# Reading a Nanobody Interface, One Substitution at a Time

The target is a response regulator transcription factor from *Eggerthella sinensis*, possibly one domain of it, and the binder is a nanobody. Residues are numbered sequentially along each chain as shown.

Target sequence: EAPEDAARRLSQSIVARCDEIAAAYALSPRETEVFMLLAQGRTCSFVQEELVLAESTVKTHMSHIYGKLGVSGRQEMMDLLFGESKEKTGA

Starting nanobody: QVQLVESGGGLVQAGGSLRLSCTASGRTSSIAAMAWFRQAPGKEREFLATVSWRYGRTYYMDSVKGRFTISRDKGKNTVYLQMDSLKPEDTAVYYCTALIRGGGATVYWGQGTQVTVSS

Predicted complex (target, then binder):
Amino acid sequence: EAPEDAARRLSQSIVARCDEIAAAYALSPRETEVFMLLAQGRTCSFVQEELVLAESTVKTHMSHIYGKLGVSGRQEMMDLLFGESKEKTGA
Amino acid sequence: QVQLVESGGGLVQAGGSLRLSCTASGRTSSIAAMAWFRQAPGKEREFLATVSWRYGRTYYMDSVKGRFTISRDKGKNTVYLQMDSLKPEDTAVYYCTALIRGGGATVYWGQGTQVTVSS
Repeated sequence: EAPEDAARRLSQSIVARCDEIAAAYALSPRETEVFMLLAQGRTCSFVQEELVLAESTVKTHMSHIYGKLGVSGRQEMMDLLFGESKEKTGA
Repeated sequence: QVQLVESGGGLVQAGGSLRLSCTASGRTSSIAAMAWFRQAPGKEREFLATVSWRYGRTYYMDSVKGRFTISRDKGKNTVYLQMDSLKPEDTAVYYCTALIRGGGATVYWGQGTQVTVSS
């Protein structure tokens, strides 16, 4: 398998995971847009500019997203989405 | 693969209480959080509450905050939903979910348990 094809497949798989989570956990359309940008590694400032939202509005969306997913913040969300499963060593 | 089995549903009078349970089996070490949803006839599925598995953090929708309590017992791989001050509008099929870390399927669903609140 060519490296470019593997990378494209991984990116598509990550998007599919994020779409599945957004749908299952009933994220609002705005929450979904914020979630997808955060999952891409974008900063809160980038989200504000891209979606034309005030800082307080973005932070409110982030709080709701983190709450629904059971994560405490950005790093834990990224670990959920992209981290290696440690299921056999679950310490 | 994770299998989820809900129990504890039934018929209860308005103002009453029920406790739902959902036990996870299979490859449960990858569970990051468990949650409860409900779906009333003719309505869309509604998120209610989540509990993080490792640390036990909880989050509730305003519609149930103060009346419903989510909790978990890691030793039994079980999540609970204590429902107090039940109202007829709480009548629905209640589903538990498991959110999975890493690759493969991301969300698993139980088959649901019926809760009916009579006036």

Every structure and every change in binding described here is computed by a model that scores predicted interfaces, not measured, so whether any of these designs really binds is unknown.

## 1. Ala35 to Leu, with Leu99 to Ile

Put simply, Ala35 to Leu together with Leu99 to Ile is predicted to make this binder stick to the target less tightly than the starting design, which remains the best design so far. Residue 35 is in CDR1, and Leu there still packs on the target's Tyr25, as Ala does. Leu99, in CDR3, lies against target residues Ile21, Tyr25, Leu69 and Leu80; Ile99 keeps only Tyr25. The binder's Thr97 also loses its hydrogen bond to Tyr25. A poorer fit in this greasy patch may explain the decline, but the two substitutions are not separated.

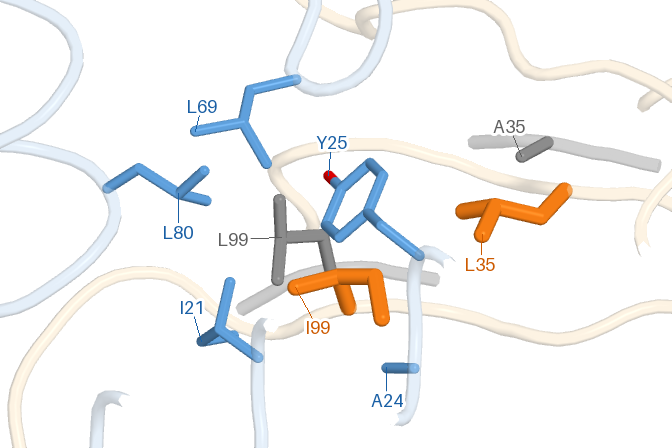
Close-up of Leu99 to Ile and Ala35 to Leu, with the old side chains gray, the new ones orange, and target residues Ile21, Ala24, Tyr25, Leu69 and Leu80 blue. Dashes in these pictures mark polar contacts in a single prediction; a bond that most other predictions lack is treated as absent in the text.

## 2. Ala33 to Ser

The binder with Ala33 to Ser is predicted to outbind the starting design, and it becomes the best design so far. Residue 33 is in CDR1, where Ala only grazes the target's Leu69. The Ser side chain makes a hydrogen bond to the backbone of Leu69. The likely reason is that a small polar group gains a partner here without needing much room. Ser33 is carried forward.

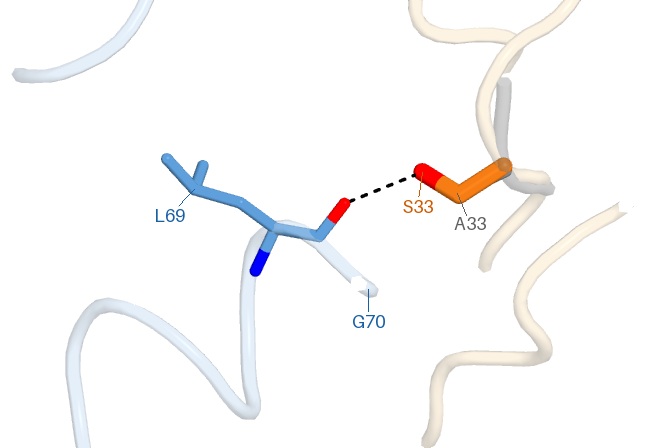
Close-up of Ala33 to Ser beside target residues Leu69 and Gly70.

## 3. Ser52 to Arg

A change is made to the binder: Ser52 to Arg. The predicted outcome for binding is a decline, so the Ser33 design stays in place. Ser52, in CDR2, packs on the target's Gly70. Arg52 keeps that contact and adds a salt bridge with the target's Glu76. Yet the binder's own Arg57 already holds Glu76, and in this mutant it lets go, also leaving the target's Ser72. The new charge seems to replace an existing interaction rather than add one.

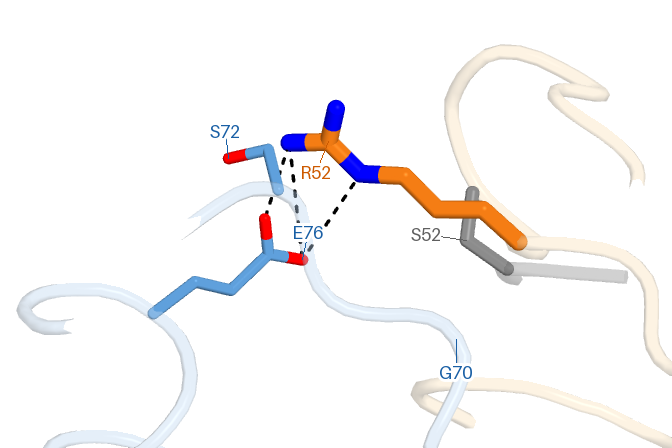
Close-up of Ser52 to Arg beside target residues Gly70, Ser72 and Glu76.

## 4. Tyr59 to Leu, with Gly104 to Asn

Following Tyr59 to Leu and Gly104 to Asn, this binder is predicted to bind the target less tightly than the best design so far, which is kept. Tyr59, in CDR2, packs on the target's Gly67 and Lys68; Leu59 reaches only Gly67. Gly104, in CDR3, merely brushes the target's Arg17, and Asn104 has no steady contact. Arg57 also loses its salt bridge with Glu76. The loss of the aromatic ring may matter, but this mutant cannot show which substitution is responsible.

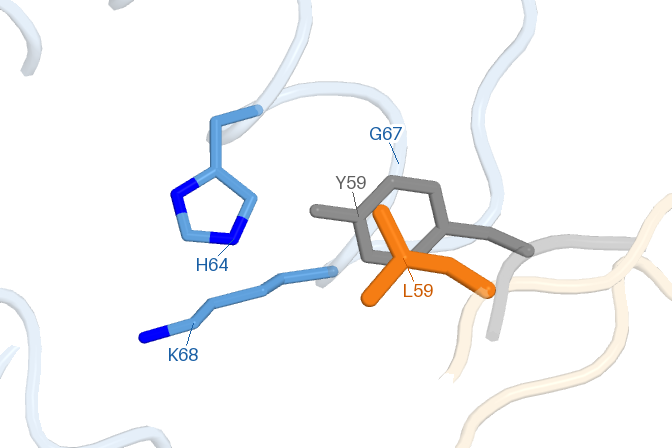
Close-up of Tyr59 to Leu beside target residues His64, Gly67 and Lys68.

## 5. Tyr59 to Glu

With Tyr59 to Glu, binding is predicted to weaken greatly, and the Ser33 design remains the best so far. On charge alone, Glu near the target's Lys68 might look attractive. Instead, the model finds no arrangement of the complex it can trust, so there are no new contacts to interpret. One inference is that the position depends on Tyr's broad aromatic surface, which a small acidic side chain cannot replace.

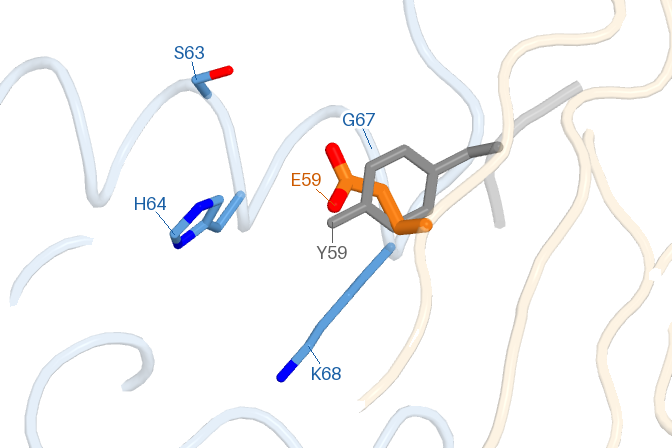
Close-up of Tyr59 to Glu beside target residues Ser63, His64, Gly67 and Lys68.

## 6. Ser30 to Gly

Put simply, Ser30 to Gly is predicted to make this binder stick to the target about as well as before; the best design so far is unchanged. Ser30, in CDR1, has no steady contact with the target, and Gly30 only brushes Ser85. Nearby CDR3 contacts shift: Gly103 and Gly104 gain backbone hydrogen bonds to Arg17 and Leu81, while Thr106 loses its packing on Ile21. With so little at stake at residue 30 itself, a neutral result is unsurprising.

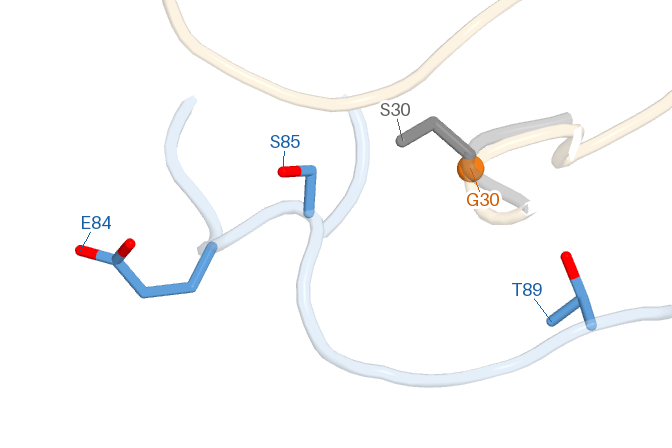
Close-up of Ser30 to Gly beside target residues Glu84, Ser85 and Thr89.

## 7. Arg57 to Ser, with Thr106 to Gly

The binder with Arg57 to Ser and Thr106 to Gly is predicted to match the best design so far, which is retained. That is striking given what disappears. Arg57, in CDR2, packs on the target's Ser72 and pairs with Glu76; Ser57 has no steady contact. Thr106, in CDR3, hydrogen-bonds to Arg17 and Glu20 and packs on Ile21; Gly106 barely reaches the first two. Elsewhere, Arg101 gains a salt bridge with Glu84, and Tyr55 packs on Ser72. Such gains may compensate, though the contacts do not prove it.

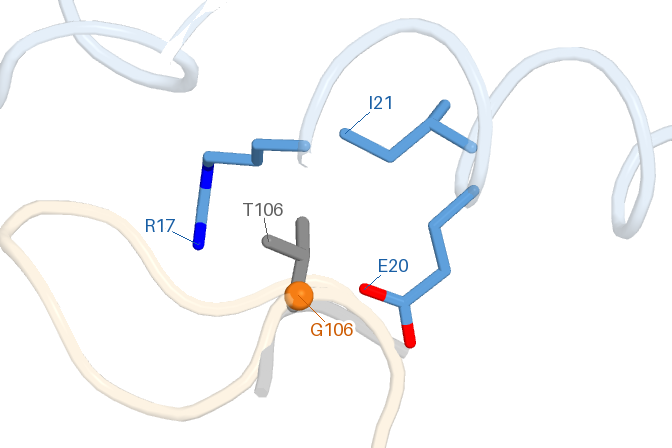
Close-up of Thr106 to Gly beside target residues Arg17, Glu20 and Ile21.

## 8. Ser33 to Ile, with Arg57 to Tyr

A change is made to the binder: Ser33 to Ile and Arg57 to Tyr. The predicted outcome for binding is a steep decline, and Ser33 stays. The model no longer settles on a believable complex. Ile33 has no polar side-chain group with which to keep Ser33's hydrogen bond to the backbone of Leu69, a plausible part of the problem. Tyr57 also removes the positive charge facing Glu76, so the blame cannot be assigned to either substitution alone.

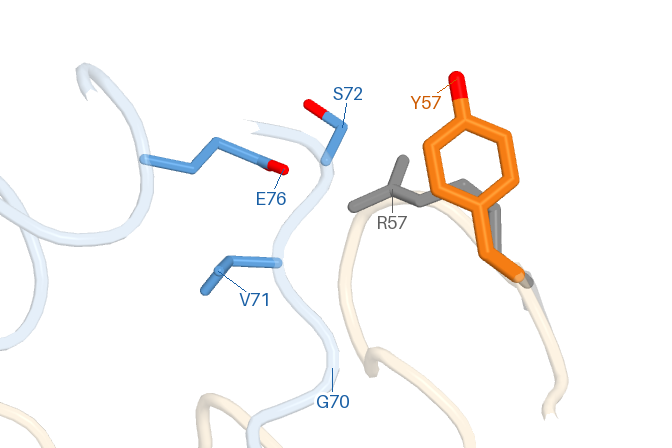
Close-up of Arg57 to Tyr, with the mutant laid onto the earlier design's pose, beside target residues Gly70, Val71, Ser72 and Glu76.

## 9. Ser52 to Gly, with Arg101 to Lys

Following Ser52 to Gly and Arg101 to Lys, this binder is predicted to bind the target about as tightly as the best design so far, which carries on unchanged. Gly52 only skims the target's Gly70. In CDR3, Lys101 packs on Leu80 just as Arg101 does, and it keeps the positive charge. Arg57 loses both Ser72 and Glu76, again without a clear predicted cost. The modest contact made by Ser52 appears dispensable in this pairing.

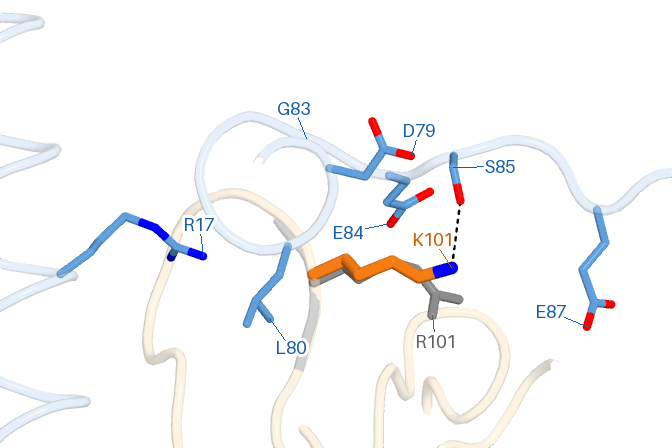
Close-up of Arg101 to Lys beside target residues Arg17, Asp79, Leu80, Gly83, Glu84, Ser85 and Glu87.

## 10. Tyr59 to Leu

With Tyr59 to Leu alone, binding is predicted to weaken, and the Ser33 design is kept. Leu59 again packs on the target's Gly67 but not on Lys68, and Arg57 again loses Glu76. This mutant shows that Leu59 is enough to cause a decline without Asn104. Leu is greasy but has no aromatic ring, which fits the idea that Tyr's flat surface suits this patch.

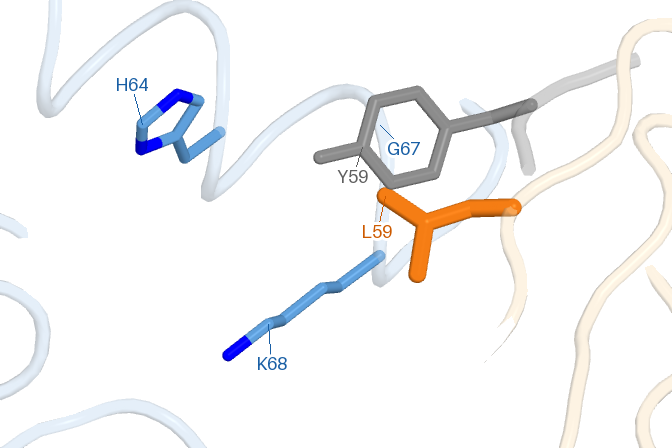
Close-up of the single substitution Tyr59 to Leu beside target residues His64, Gly67 and Lys68.

## 11. Ser30 to Ala, with Leu99 to His

Put simply, Ser30 to Ala together with Leu99 to His is predicted to make this binder stick to the target far less tightly, so neither is carried forward. No reliable complex emerges. Leu99 normally sits among Ile21, Tyr25, Leu69 and Leu80, and a polar His is probably a poor match for such greasy company. Residue 30 lacks steady contacts and tolerates Gly, which makes it the less likely culprit, but the pair is not separated.

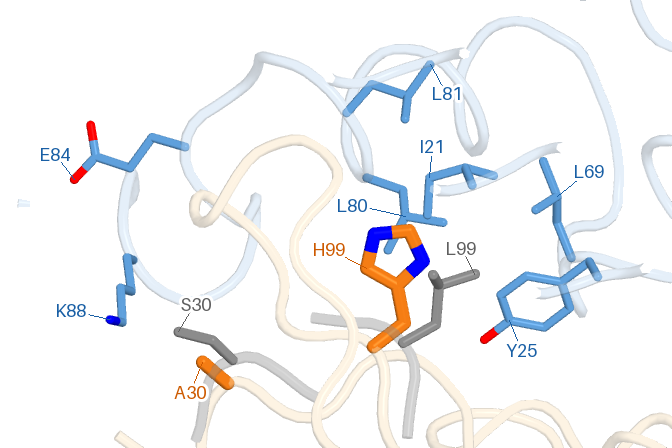
Close-up of Leu99 to His and Ser30 to Ala beside target residues Ile21, Tyr25, Leu69, Leu80, Leu81, Glu84 and Lys88.

## 12. Ser52 to Lys, with Ile100 to Leu

The binder with Ser52 to Lys and Ile100 to Leu is predicted to underperform the best design so far, which stays. Lys52 looks busy: it packs on Gly70, hydrogen-bonds to Ser72 and forms a salt bridge with Glu76. But Arg57 gives up Ser72 and Glu76, much as it does beside Arg52. In CDR3, the backbone of residue 100 loses its hydrogen bond to Arg17, and Arg101 leaves Leu80. Swapping one positive partner for another may bring little, though Leu100 could also contribute.

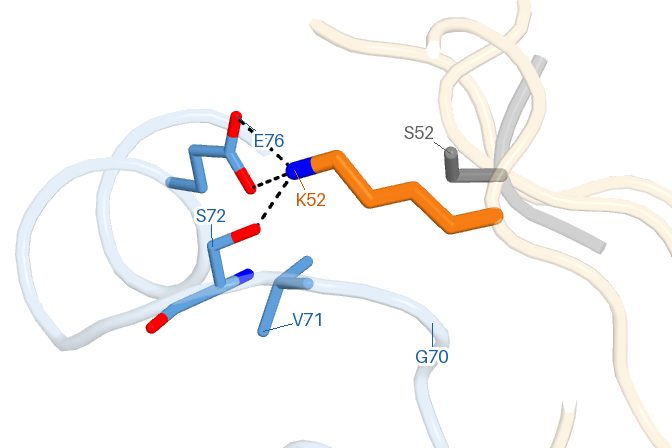
Close-up of Ser52 to Lys beside target residues Gly70, Val71, Ser72 and Glu76.

## 13. Ala32 to Val, with Ile100 to Gln

A change is made to the binder: Ala32 to Val and Ile100 to Gln. The predicted outcome for binding is no real change, and the best design so far is retained. In CDR1, Val32 packs on the target's Leu80, which Ala32 only grazes. Gln100 barely meets Leu80, and the backbone bond from residue 100 to Arg17 is gone. Arg57 also releases Glu76. The added greasy contact may offset these losses, but the contacts alone cannot settle it.

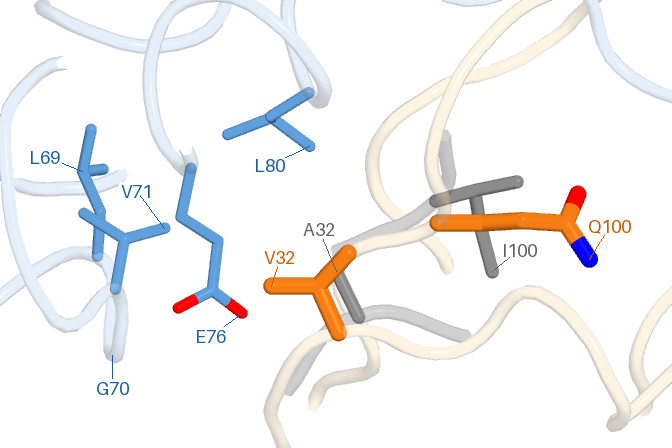
Close-up of Ala32 to Val and Ile100 to Gln beside target residues Leu69, Gly70, Val71, Glu76 and Leu80.

## 14. Ala32 to Gln, with Ser52 to Asn

Following Ala32 to Gln and Ser52 to Asn, this binder is predicted to bind the target more tightly, and it becomes the best design so far. Both new side chains hydrogen-bond to the backbone of Gly70 and to Glu76; Gln32 also packs on Val71. Arg57 loses Ser72 and Glu76, yet the prediction still improves. Uncharged polar side chains seem to suit this spot, where they can serve both partners. The credit belongs to the pair, and both are carried forward with Ser33.

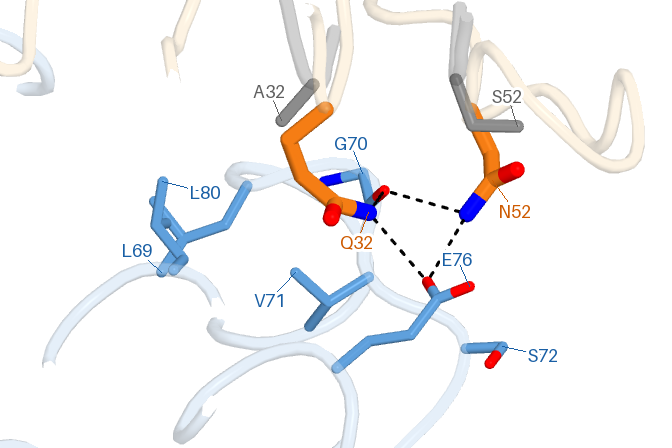
Close-up of Ala32 to Gln and Ser52 to Asn beside target residues Leu69, Gly70, Val71, Ser72, Glu76 and Leu80.

## 15. Ile100 to Ser, with Ala105 to Gly

With Ile100 to Ser and Ala105 to Gly, binding is predicted to hold steady, so the Gln32, Ser33 and Asn52 design remains the best so far. Ser100 grazes the target's Leu80, as Ile100 does in this design. Gly105 gains a backbone-to-backbone hydrogen bond with Leu80, while neighboring Thr106 loses its backbone bond to Glu20 and its packing on Leu80. These gains and losses may roughly cancel.

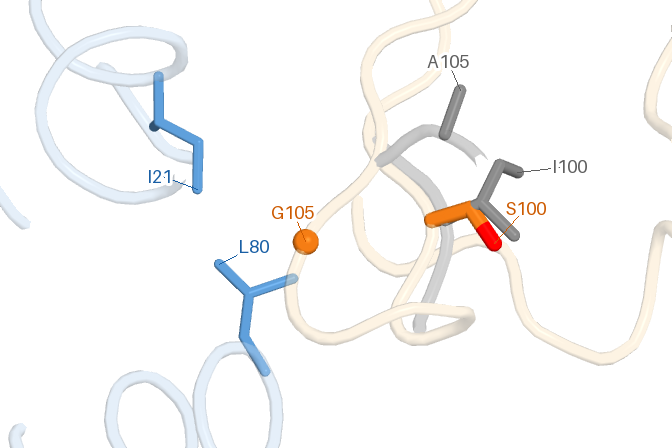
Close-up of Ala105 to Gly and Ile100 to Ser, with the old binder laid onto the new pose, beside target residues Ile21 and Leu80.

## 16. Ser30 to Asn, with Tyr55 to Thr

Put simply, Ser30 to Asn together with Tyr55 to Thr is predicted to make this binder stick to the target about as well as before, and neither is adopted. Asn30 only brushes Ser85. In CDR2, Thr55 barely meets Ser72, on which Tyr55 packs. Arg54 gains a salt bridge with Glu76, while Arg101 loses Asp79 and Thr106 loses Glu20 and Ile21. Again, exchanged contacts may balance out.

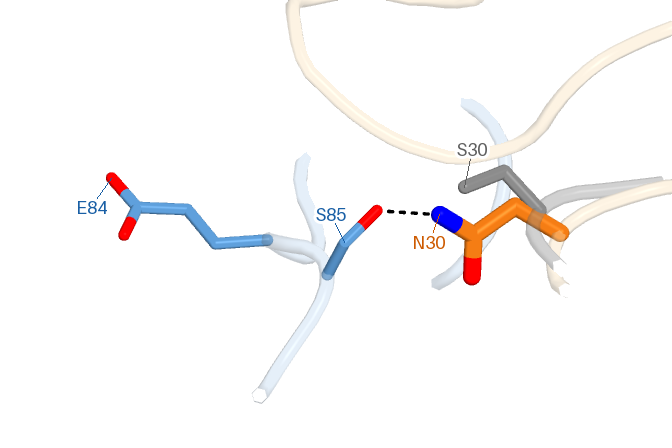
Close-up of Ser30 to Asn beside target residues Glu84 and Ser85.

## The final design

The overall best is the mutant carrying Gln32, Ser33 and Asn52, predicted to bind far better than the starting nanobody.

Final nanobody: QVQLVESGGGLVQAGGSLRLSCTASGRTSSIQSMAWFRQAPGKEREFLATVNWRYGRTYYMDSVKGRFTISRDKGKNTVYLQMDSLKPEDTAVYYCTALIRGGGATVYWGQGTQVTVSS

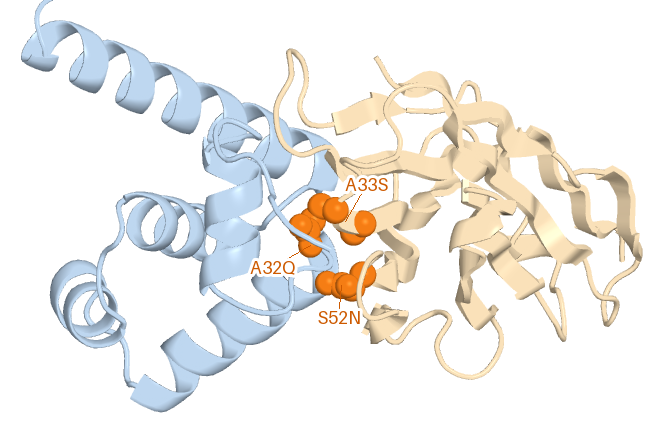
The whole final complex, with the target pale blue, the binder pale orange, and the side chains that differ from the start shown as orange spheres.

## What this target wants from a binder

The predictions favor a greasy side chain at binder residue 99, facing the target's Tyr25, Leu69 and Leu80. Leu is the best choice tried; Ile and His both appear in weaker mutants, though never alone. At residue 59, they favor aromatic Tyr over Leu or Glu, and this is the clearest lesson because each replacement is tested by itself.

Around the target's Leu69, Gly70 and Glu76, they favor small or medium uncharged polar side chains. Ser33 helps on its own; Gln32 and Asn52 help as a pair. Avoid placing Arg at residue 52, and be wary of Lys there: a new salt bridge with Glu76 can come at the expense of Arg57's. Be wary, too, of Ile at residue 33, although its test also changes residue 57.

Residue 30 appears permissive, and several changes at residues 100 and 101 are tolerated in combination. Finally, judge the whole interface: Arg57's salt bridge disappears in weaker, equal and stronger mutants alike, so no single contact decides the prediction.